The binder, an antibody Fv, covers a largely helical surface in the C-terminal half of its target, along with neighbouring loops and the tail. The target is a transcription factor CBF/NF-Y/archaeal histone domain-containing protein from an unclassified Candidatus Phytoplasma, possibly just one domain of it. All structures and binding effects here are computed, not measured.

Target: MDDAIKSRFTYKIEVKTLEKEPRKDFMKFLVKNIYKNPISDDALNYLTQNVNDAIENDIMKCSNRTIETLVNDACINMCRNKHTQIEVQDLKEVCLSVLGFIPQ

Starting design: VH: QVQLQQPGAELVRPGASVKLSCKASGYTTTPYIMNWFKQRPDQGLEWIGRIFPKLDTTHYNQKFKDKAILTVDRSSSTAYMQLSSLTSEDSAVYYCTRREVDLDTGRIDEYWGQGTSVTVSS VL: DVVMTQTPLSLPVSLGDQASISCRSSQTVLDSNGNTLLHWYLQKPGQSPKLLIYKVSNRASGVPDRFSGSGSGTDFTLKISRVEAEDLGVYFCSQVTPRNITFGGGTKLEIK

Structure prediction before any mutation:
């Protein structure tokens, strides 16, 4: 077995960055299909627009793993805030933790 | 008003660990994170990491991920930083800070502790 | 990581002078509104740093209006319109990214 071939195919696809429009689709996919938590219309818009724009404007665009962490923590924060769906507040608070700032 | 109390100095031996405290006084309903910074005269200010006490989540500067552990005890309003495997390079002043951010306006209020001077000496 | 370069390293002034401190970042970092998460701090002798300006141009609470910040892209400036004795100390710029908070090397504002 050629070890050089094996090592090329075991390349870790660390977490890749997405362009803005595929990233929007990825965010929707995470919320609706993976975590399956209800989300308010305002919170979905905040995520797919304000958060997405902040990621696009950051020269070190956030990895997909960072986005997964943000959505996961928002789901937990929804419960901590005693909300029945993800609200804008839940997202803003976890952005402060995960990104270090709150997208405007 | 939030005030952050840190011990003034710690004298420690090489190879040991130290746990630095940062006790908050005052109350806030504003969302906040706690940051820790290292200051040496020849190296300036360096960010070590942050903790979000509400969810107990941490993020570290890659440089410090194997040096520092950030924790919080919410019942006593005290944040902690443990530094391990101390060397002379760890001799510095260490600050804790609280950054509060208004969710609607984005206004930032930031409070700094007075700093703890850590001296690593045989 | 974003590298922050401040000039000058030392700025001797007379009281009442205008002072100007420059900060240059190695990369542009913007929020969703196109604002850089660039902050200015003053550290007076024997004290911890204090936030002066956040997000390029916003004065922190209690900061006099003689302090102003400006800039865009990679070039940022802190101006003090009339230096007072209480303004002496070391000024730092800082930029926030998800992975780090980086600081300039500092500018010491001191009396001639």
């Amino acid at each position: 077995m050629d070890d050089a071939i094996k090592s090329r195919f075991t390349y870790k696809i660390e977490v890749k960055t997405l362009e803005k429009e595929p990233r929007k689709d990825f965010m929707k996919f995470l919320v609706k299909n993976i975590y399956k938590n209800p989300i308010s219309d305002d919170a979905l818009n905040y995520l797919t627009q304000n958060v997405n724009d902040a990621i696009e404007n950051d020269i070190m665009k956030c990895s997909n793993r960072t986005i997964e962490t943000l959505v996961n923590d928002a789901c937990i924060n929804m419960c901590r805030n005693k909300h029945t769906q993800i609200e804008v507040q839940d997202l803003k608070e976890v952005c402060l933790s995960v990104l270090g700032f709150i997208p405007q | 008003q939030v005030q952050l109390q840190q011990p003034g100095a710690e004298l420690v031996r090489p190879g040991a660990s130290v746990k630095l405290s940062c006790k908050a006084s005052g109350y806030t309903t504003t969302p906040y994170i706690m940051n820790w910074f290292k200051q040496r005269p020849d190296q300036g200010l360096e960010w070590i990491g942050r903790i979000f006490p509400k969810l107990d989540t941490t993020h570290y500067n890659q440089k410090f991920k194997d040096k520092a552990i950030l924790t919080v005890d919410r019942s006593s309003s005290t944040a902690y930083m443990q530094l391990s495997s101390l060397t002379s390079e760890d001799s510095a002043v260490y600050y804790c800070t609280r950054r509060e951010v208004d969710l609607d306006t984005g206004r930032i209020d930031e409070y700094w502790g007075q700093g703890t001077s850590v001296t690593v000496s045989s | 990581d974003v590298v922050m370069t401040q000039t000058p390293l030392s700025l001797p002034v007379s009281l009442g002078d205008q002072a100007s401190i420059s900060c240059r970042s190695s990369q542009t970092v913007l929020d969703s509104n196109g604002n850089t998460l660039l902050h200015w701090y003053l550290q007076k002798p024997g004290q911890s740093p204090k936030l002066l300006i956040y997000k390029v141009s916003n004065r922190a609470s209690g900061v006099p209006d003689r302090f102003s910040g400006s800039g865009s892209g990679t070039d940022f400036t802190l101006k003090i319109s009339r230096v007072e004795a209480e303004d002496l100390g070391v000024y730092f710029c800082s930029q926030v990214t998800p992975r780090n908070i980086t600081f300039g090397g500092g500018t010491k504002l001191e009396i001639k």

Numbering is sequential along each chain. Binder residues carry VH or VL, and all others belong to the target. Each candidate mutates the template, the best design so far, and replaces it only by outperforming it.

## Candidate 1: two chains

What does VH Tyr32→His + VL Pro98→Gln do?

Result: The modelled interaction gets much weaker, with no reliable binding pose. VH Tyr32 only grazes Leu96, whereas VL Pro98 rests against Asp58, Cys62 and Leu99. Losing proline's rigid ring may unsettle the loop, but either mutation could be responsible.

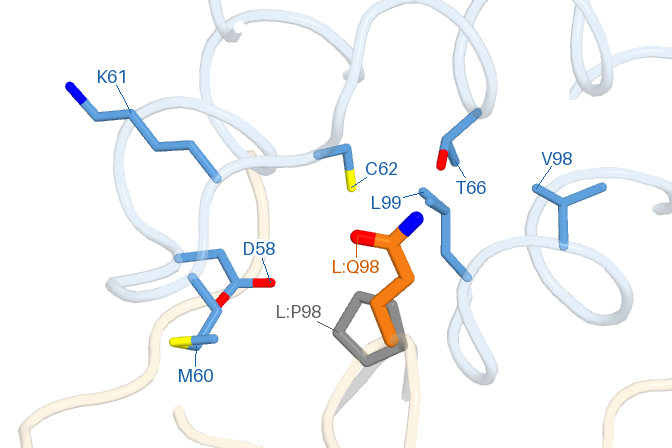
VL Pro98→Gln is overlaid on the template's pose near Asp58, Cys62 and Leu99, with the old side chain gray, the new orange and target residues blue. These views use one predicted model apiece and draw its polar contacts as dashes; the text follows the consensus of the predictions, so the two can differ.

## Candidate 2: CDR-L3

How does VL Arg99→Gln fare?

Result: It is predicted to be very harmful. The arginine hydrogen-bonds to the Met60 backbone. Glutamine, shorter and neutral, may not reproduce that bond, but without a dependable pose the cause is uncertain.

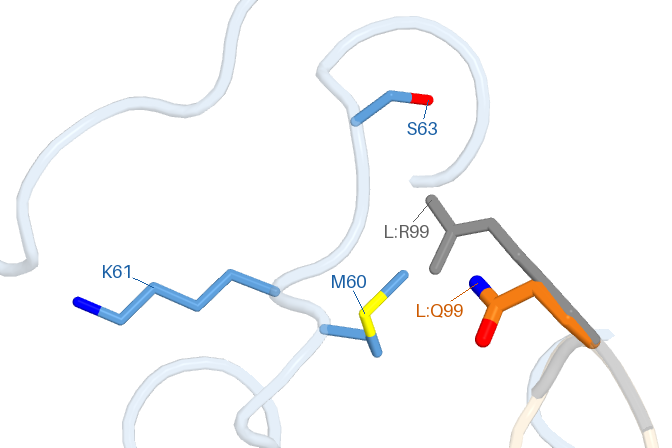
VL Arg99→Gln is overlaid on the template's pose near Met60 and Lys61.

## Candidate 3: CDR-H2 and CDR-L3

What follows from VH Leu55→Lys + VL Pro98→Tyr?

Result: Expected affinity drops sharply, and no convincing pose emerges. VH Leu55 lies against Ile76, Asn77 and Arg80, so lysine would bring positive charge near an arginine. Tyrosine might also crowd the proline's site. Their effects cannot be separated.

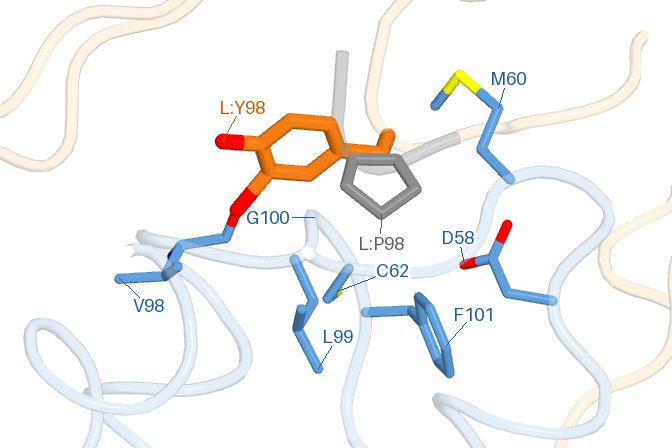
VL Pro98→Tyr is shown near Asp58, Cys62 and Leu99.

## Candidate 4: CDR-H2

How about VH Phe52→Asn + VH His59→Arg?

Result: The pair is predicted to be very harmful, leaving the pose uncertain. In the template, VH Phe52 covers Glu93 and Ser97, and VH His59 meets Val98. Both flat rings disappear, plausibly costing close packing against this helix.

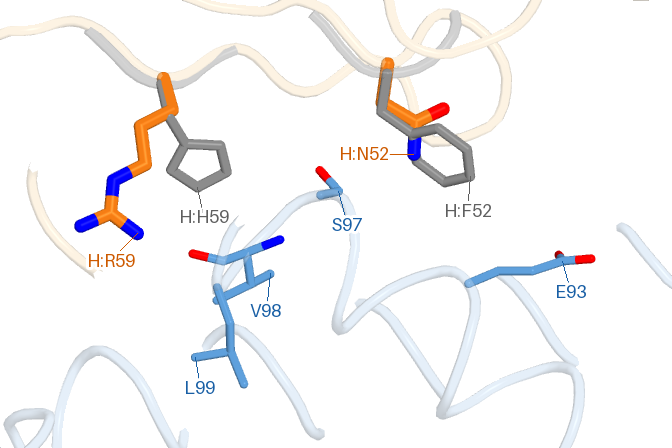
VH Phe52→Asn + VH His59→Arg is overlaid on the template's pose near Glu93, Ser97 and Val98.

## Candidate 5: CDR-L1

What happens with VL Leu37→Gln?

Result: The modelled interaction gets stronger, and this becomes the template. Glutamine keeps leucine's contact with Phe101. Elsewhere, VH Arg50 gains contact with Gly100, while VL Ser32 loses Ala54 and Gln104, and VL Asn33 loses its packing on Gln104. These shifts do not clearly explain the gain.

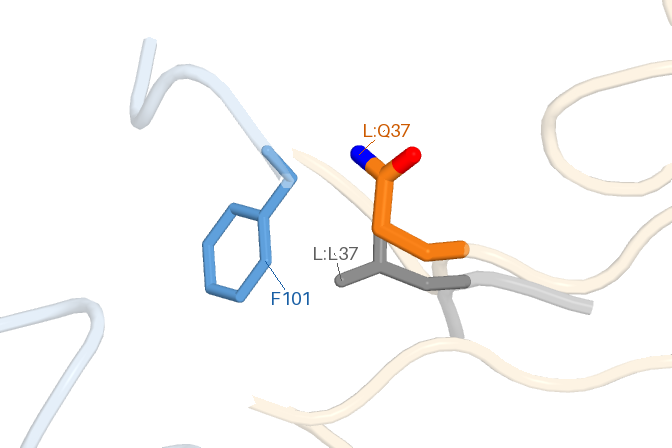
VL Leu37→Gln is shown beside Phe101.

## Candidate 6: CDR-H1 and CDR-L3

What is the effect of VH Pro31→Arg + VL Arg99→Gly?

Result: The pair is expected to enhance affinity and is carried forward. VH Arg31 preserves proline's packing against Glu93 and adds a salt bridge to it. VL Arg99 by now only brushes Met60 and Lys61, so glycine, with no lasting contact, probably sacrifices little. VL Val2 also gains Ile59, and VL Gln37 gains Met60. The salt bridge is a plausible contributor, though this candidate cannot isolate it.

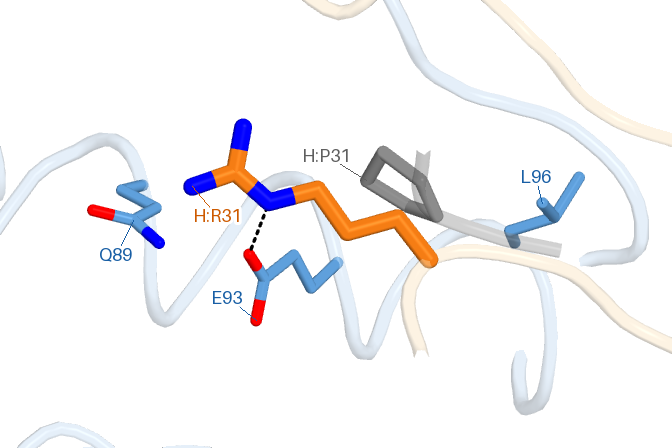
VH Pro31→Arg is shown near Gln89, Glu93 and Leu96.

## Candidate 7: VH position 52

What does VH Phe52→Lys bring?

Result: Predicted binding weakens greatly, and no trustworthy pose remains. Lysine could in principle pair with Glu93, but it lacks the broad face that phenylalanine lays over Glu93 and Ser97. As with candidate 4, the ring appears to matter.

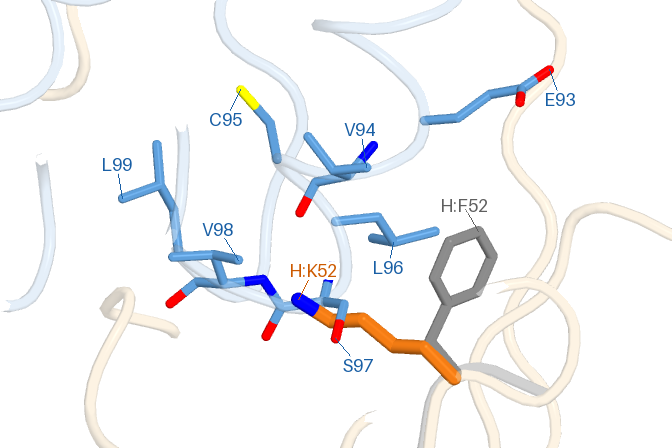
VH Phe52→Lys is overlaid on the template's pose near Glu93 and Ser97.

## Candidate 8: a CDR-L1 pair

How does VL Val29→Ala + VL Asn33→Gln compare?

Result: It is expected to reduce affinity greatly. Alanine loses valine's hydrophobic contact with Ile59, and glutamine loses asparagine's faint touch on Asp53 and Gln104. The pose shifts, and VL Val2 also leaves Ile59. Weaker packing there is a possible cause, but neither mutation is isolated.

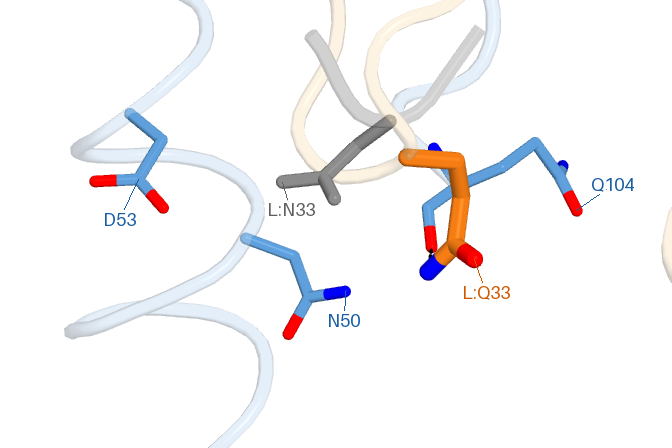
VL Asn33→Gln is shown near Asp53 and Gln104.

## Candidate 9: VL position 29

What about VL Val29→Ile?

Result: The modelled interaction gets far weaker. Despite its extra carbon, isoleucine fails to hold valine's contact with Ile59. VL Gln95 loses Ile59 too, and VL Gln37 loses Met60. Since alanine also lost the contact, this site seems to need valine's particular size.

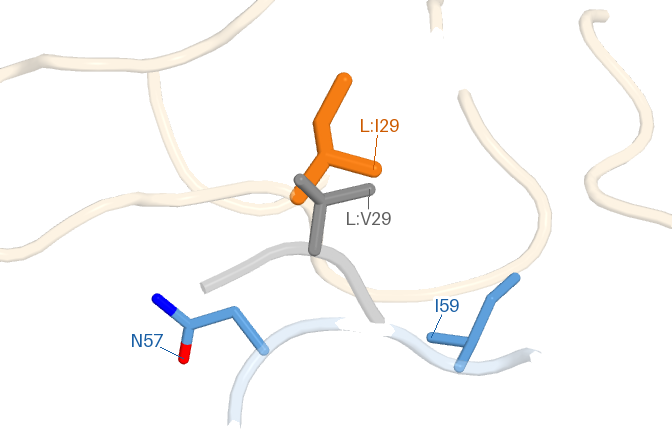
VL Val29→Ile is shown near Asn57 and Ile59.

## Candidate 10: VL position 33

What comes of VL Asn33→Tyr?

Result: The mutation is predicted to be very harmful. Where asparagine scarcely reaches Asp53 and Gln104, tyrosine lies along Ile102, Pro103 and Gln104 and hydrogen-bonds to the Ile102 backbone. VL Pro98 loses Met60, but the contacts hardly explain so large a decline. Added contact need not improve a design.

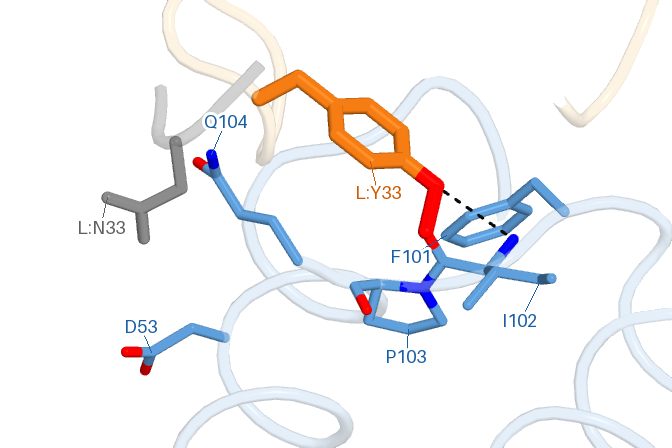
VL Asn33→Tyr is shown beside Ile102, Pro103 and Gln104.

## Candidate 11: both CDR3 loops

How does VH Leu103→Tyr + VL Val96→Ile perform?

Result: Expected affinity falls steeply, with no credible pose. VH Leu103 packs against Lys92 and Glu93, its backbone hydrogen-bonding to Lys92, while VL Val96 sits against Gly100. Both replacements are larger, and either might overfill its site.

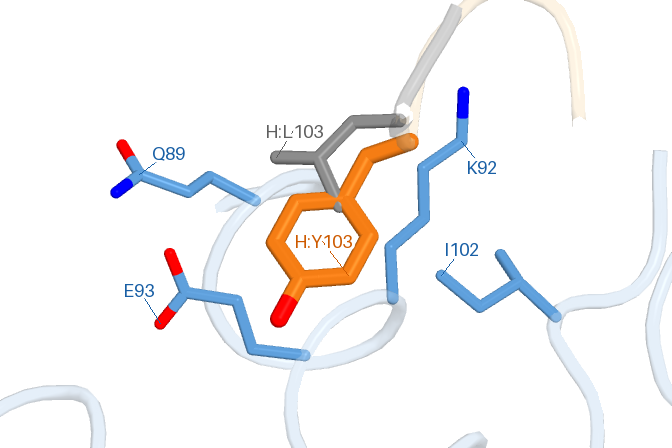
VH Leu103→Tyr is overlaid on the template's pose near Lys92 and Glu93.

## Candidate 12: VH position 31

What does VH Arg31→Thr change?

Result: The modelled interaction becomes much weaker. Short, neutral threonine only skims Glu93 and Leu96, giving up arginine's packing and salt bridge. VH Ile33 and VH Arg50 also lose packing on Ser97. This supports a role for arginine's reach and charge.

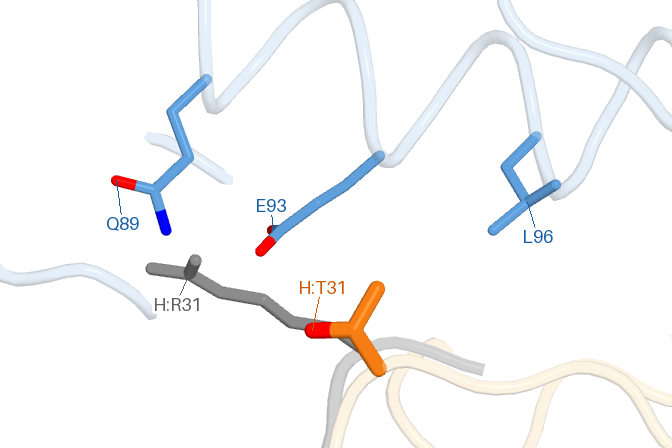
VH Arg31→Thr is shown near Glu93 and Leu96.

## Candidate 13: VH position 103

What happens with VH Leu103→Glu?

Result: It is expected to reduce affinity severely, and the pose becomes unreliable. Glutamate might attract Lys92, but it would also face Glu93. Leucine probably suits the hydrocarbon stems of both without risking repulsion.

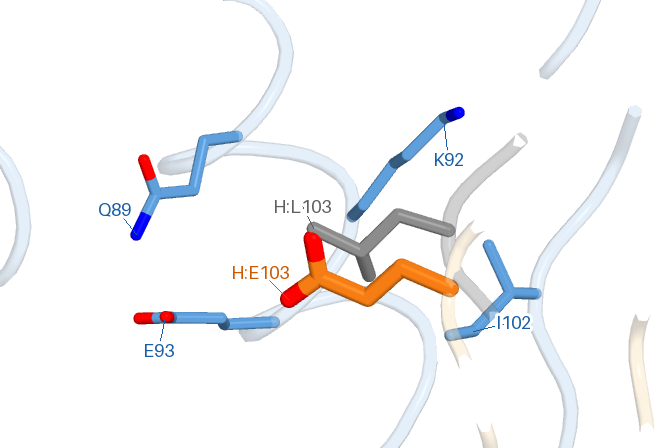
VH Leu103→Glu is shown near Lys92 and Glu93.

## Candidate 14: CDR-H2 and CDR-H3

What follows from VH Arg50→Tyr + VH Val101→Asn?

Result: The pair is predicted to be very harmful, yielding no dependable pose. VH Arg50 hydrogen-bonds to the backbone of Ser97 and Val98, and VH Val101 nestles against Leu96 and Ile102. Tyrosine may disrupt those bonds, or polar asparagine may spoil the hydrophobic patch.

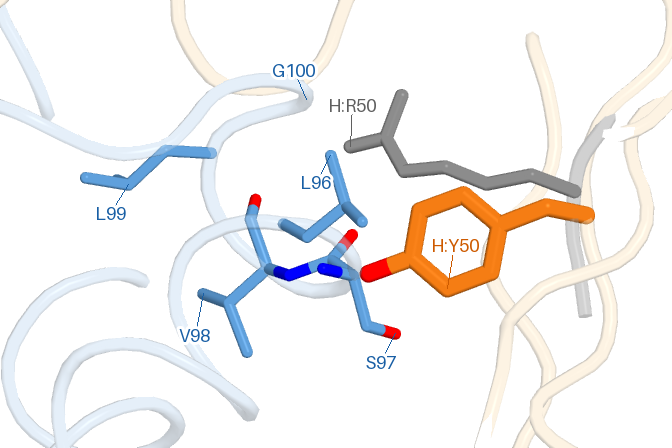
VH Arg50→Tyr is overlaid on the template's pose near Ser97 and Val98.

## Candidate 15: VH position 50

How does VH Arg50→Leu fare?

Result: The modelled interaction gets weaker. Leucine still touches Ser97, but its side chain cannot donate arginine's hydrogen bonds to the target backbone, a likely reason for the decline. VL also loses contacts with Ile59 and Met60, while gaining others at Asp58 and Gln104.

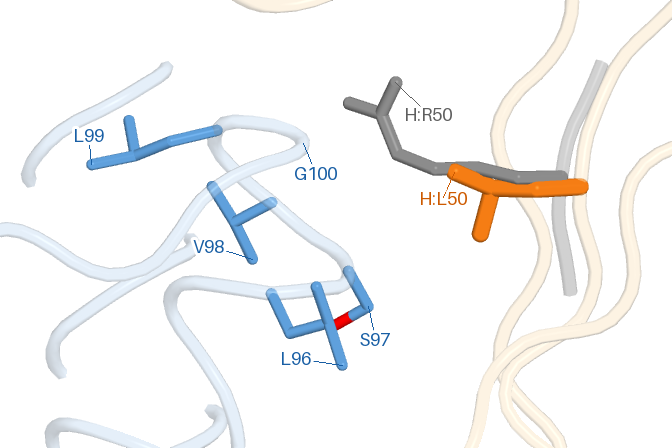
VH Arg50→Leu is shown near Ser97 and Val98.

## Candidate 16: VH position 33

What does VH Ile33→Leu do?

Result: It is expected to reduce affinity. Isoleucine touches both Leu96 and Ser97, while leucine keeps only Leu96, and VH Arg50 loses its packing on Ser97 too. These side chains are isomers, so the position of the branch probably matters.

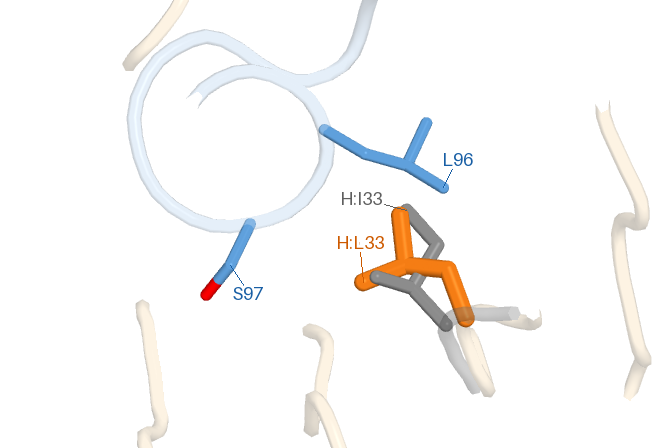
VH Ile33→Leu is shown near Leu96 and Ser97.

## What the target wants

The best design is candidate 6, carrying VH Pro31→Arg + VL Leu37→Gln + VL Arg99→Gly. Its interface is predicted with confidence, and it is expected to bind more strongly than the starting design.

Final design: VH: QVQLQQPGAELVRPGASVKLSCKASGYTTTRYIMNWFKQRPDQGLEWIGRIFPKLDTTHYNQKFKDKAILTVDRSSSTAYMQLSSLTSEDSAVYYCTRREVDLDTGRIDEYWGQGTSVTVSS VL: DVVMTQTPLSLPVSLGDQASISCRSSQTVLDSNGNTQLHWYLQKPGQSPKLLIYKVSNRASGVPDRFSGSGSGTDFTLKISRVEAEDLGVYFCSQVTPGNITFGGGTKLEIK

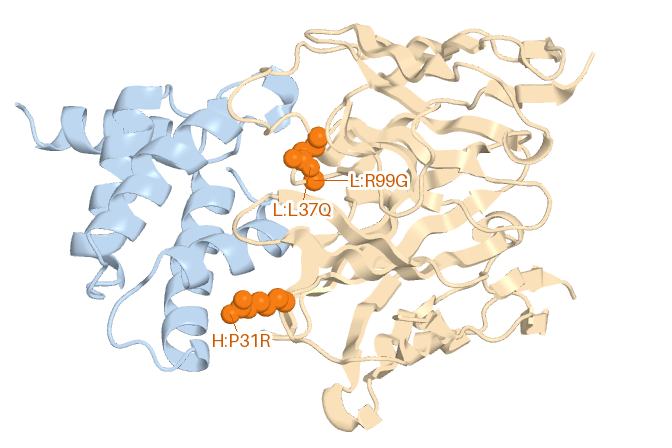
The final complex shows the target in pale blue, the binder in pale orange and side chains that differ from the start as orange spheres.

Along the helix from Lys92 to Val98, the predictions favor positive charge toward Glu93, supplied by VH Arg31 and VH Lys54, the latter never varied. They also favor VH Arg50 for backbone hydrogen bonds, an aromatic ring at VH Phe52, and well-fitted aliphatic side chains at VH Ile33 and VH Leu103.

On the VL side, they favor Val29 against the target's Ile59 and Gln37 against its Met60 and Phe101. VL Gly99 is accepted alongside the other mutations. VL Pro98, VL Val96 and VH Val101 look worth keeping, though they were changed only in pairs.

The predictions argue against charge at VH 52 or 103, tyrosine at VL 33, and assuming that similar hydrophobic residues are interchangeable at VL 29 or VH 33.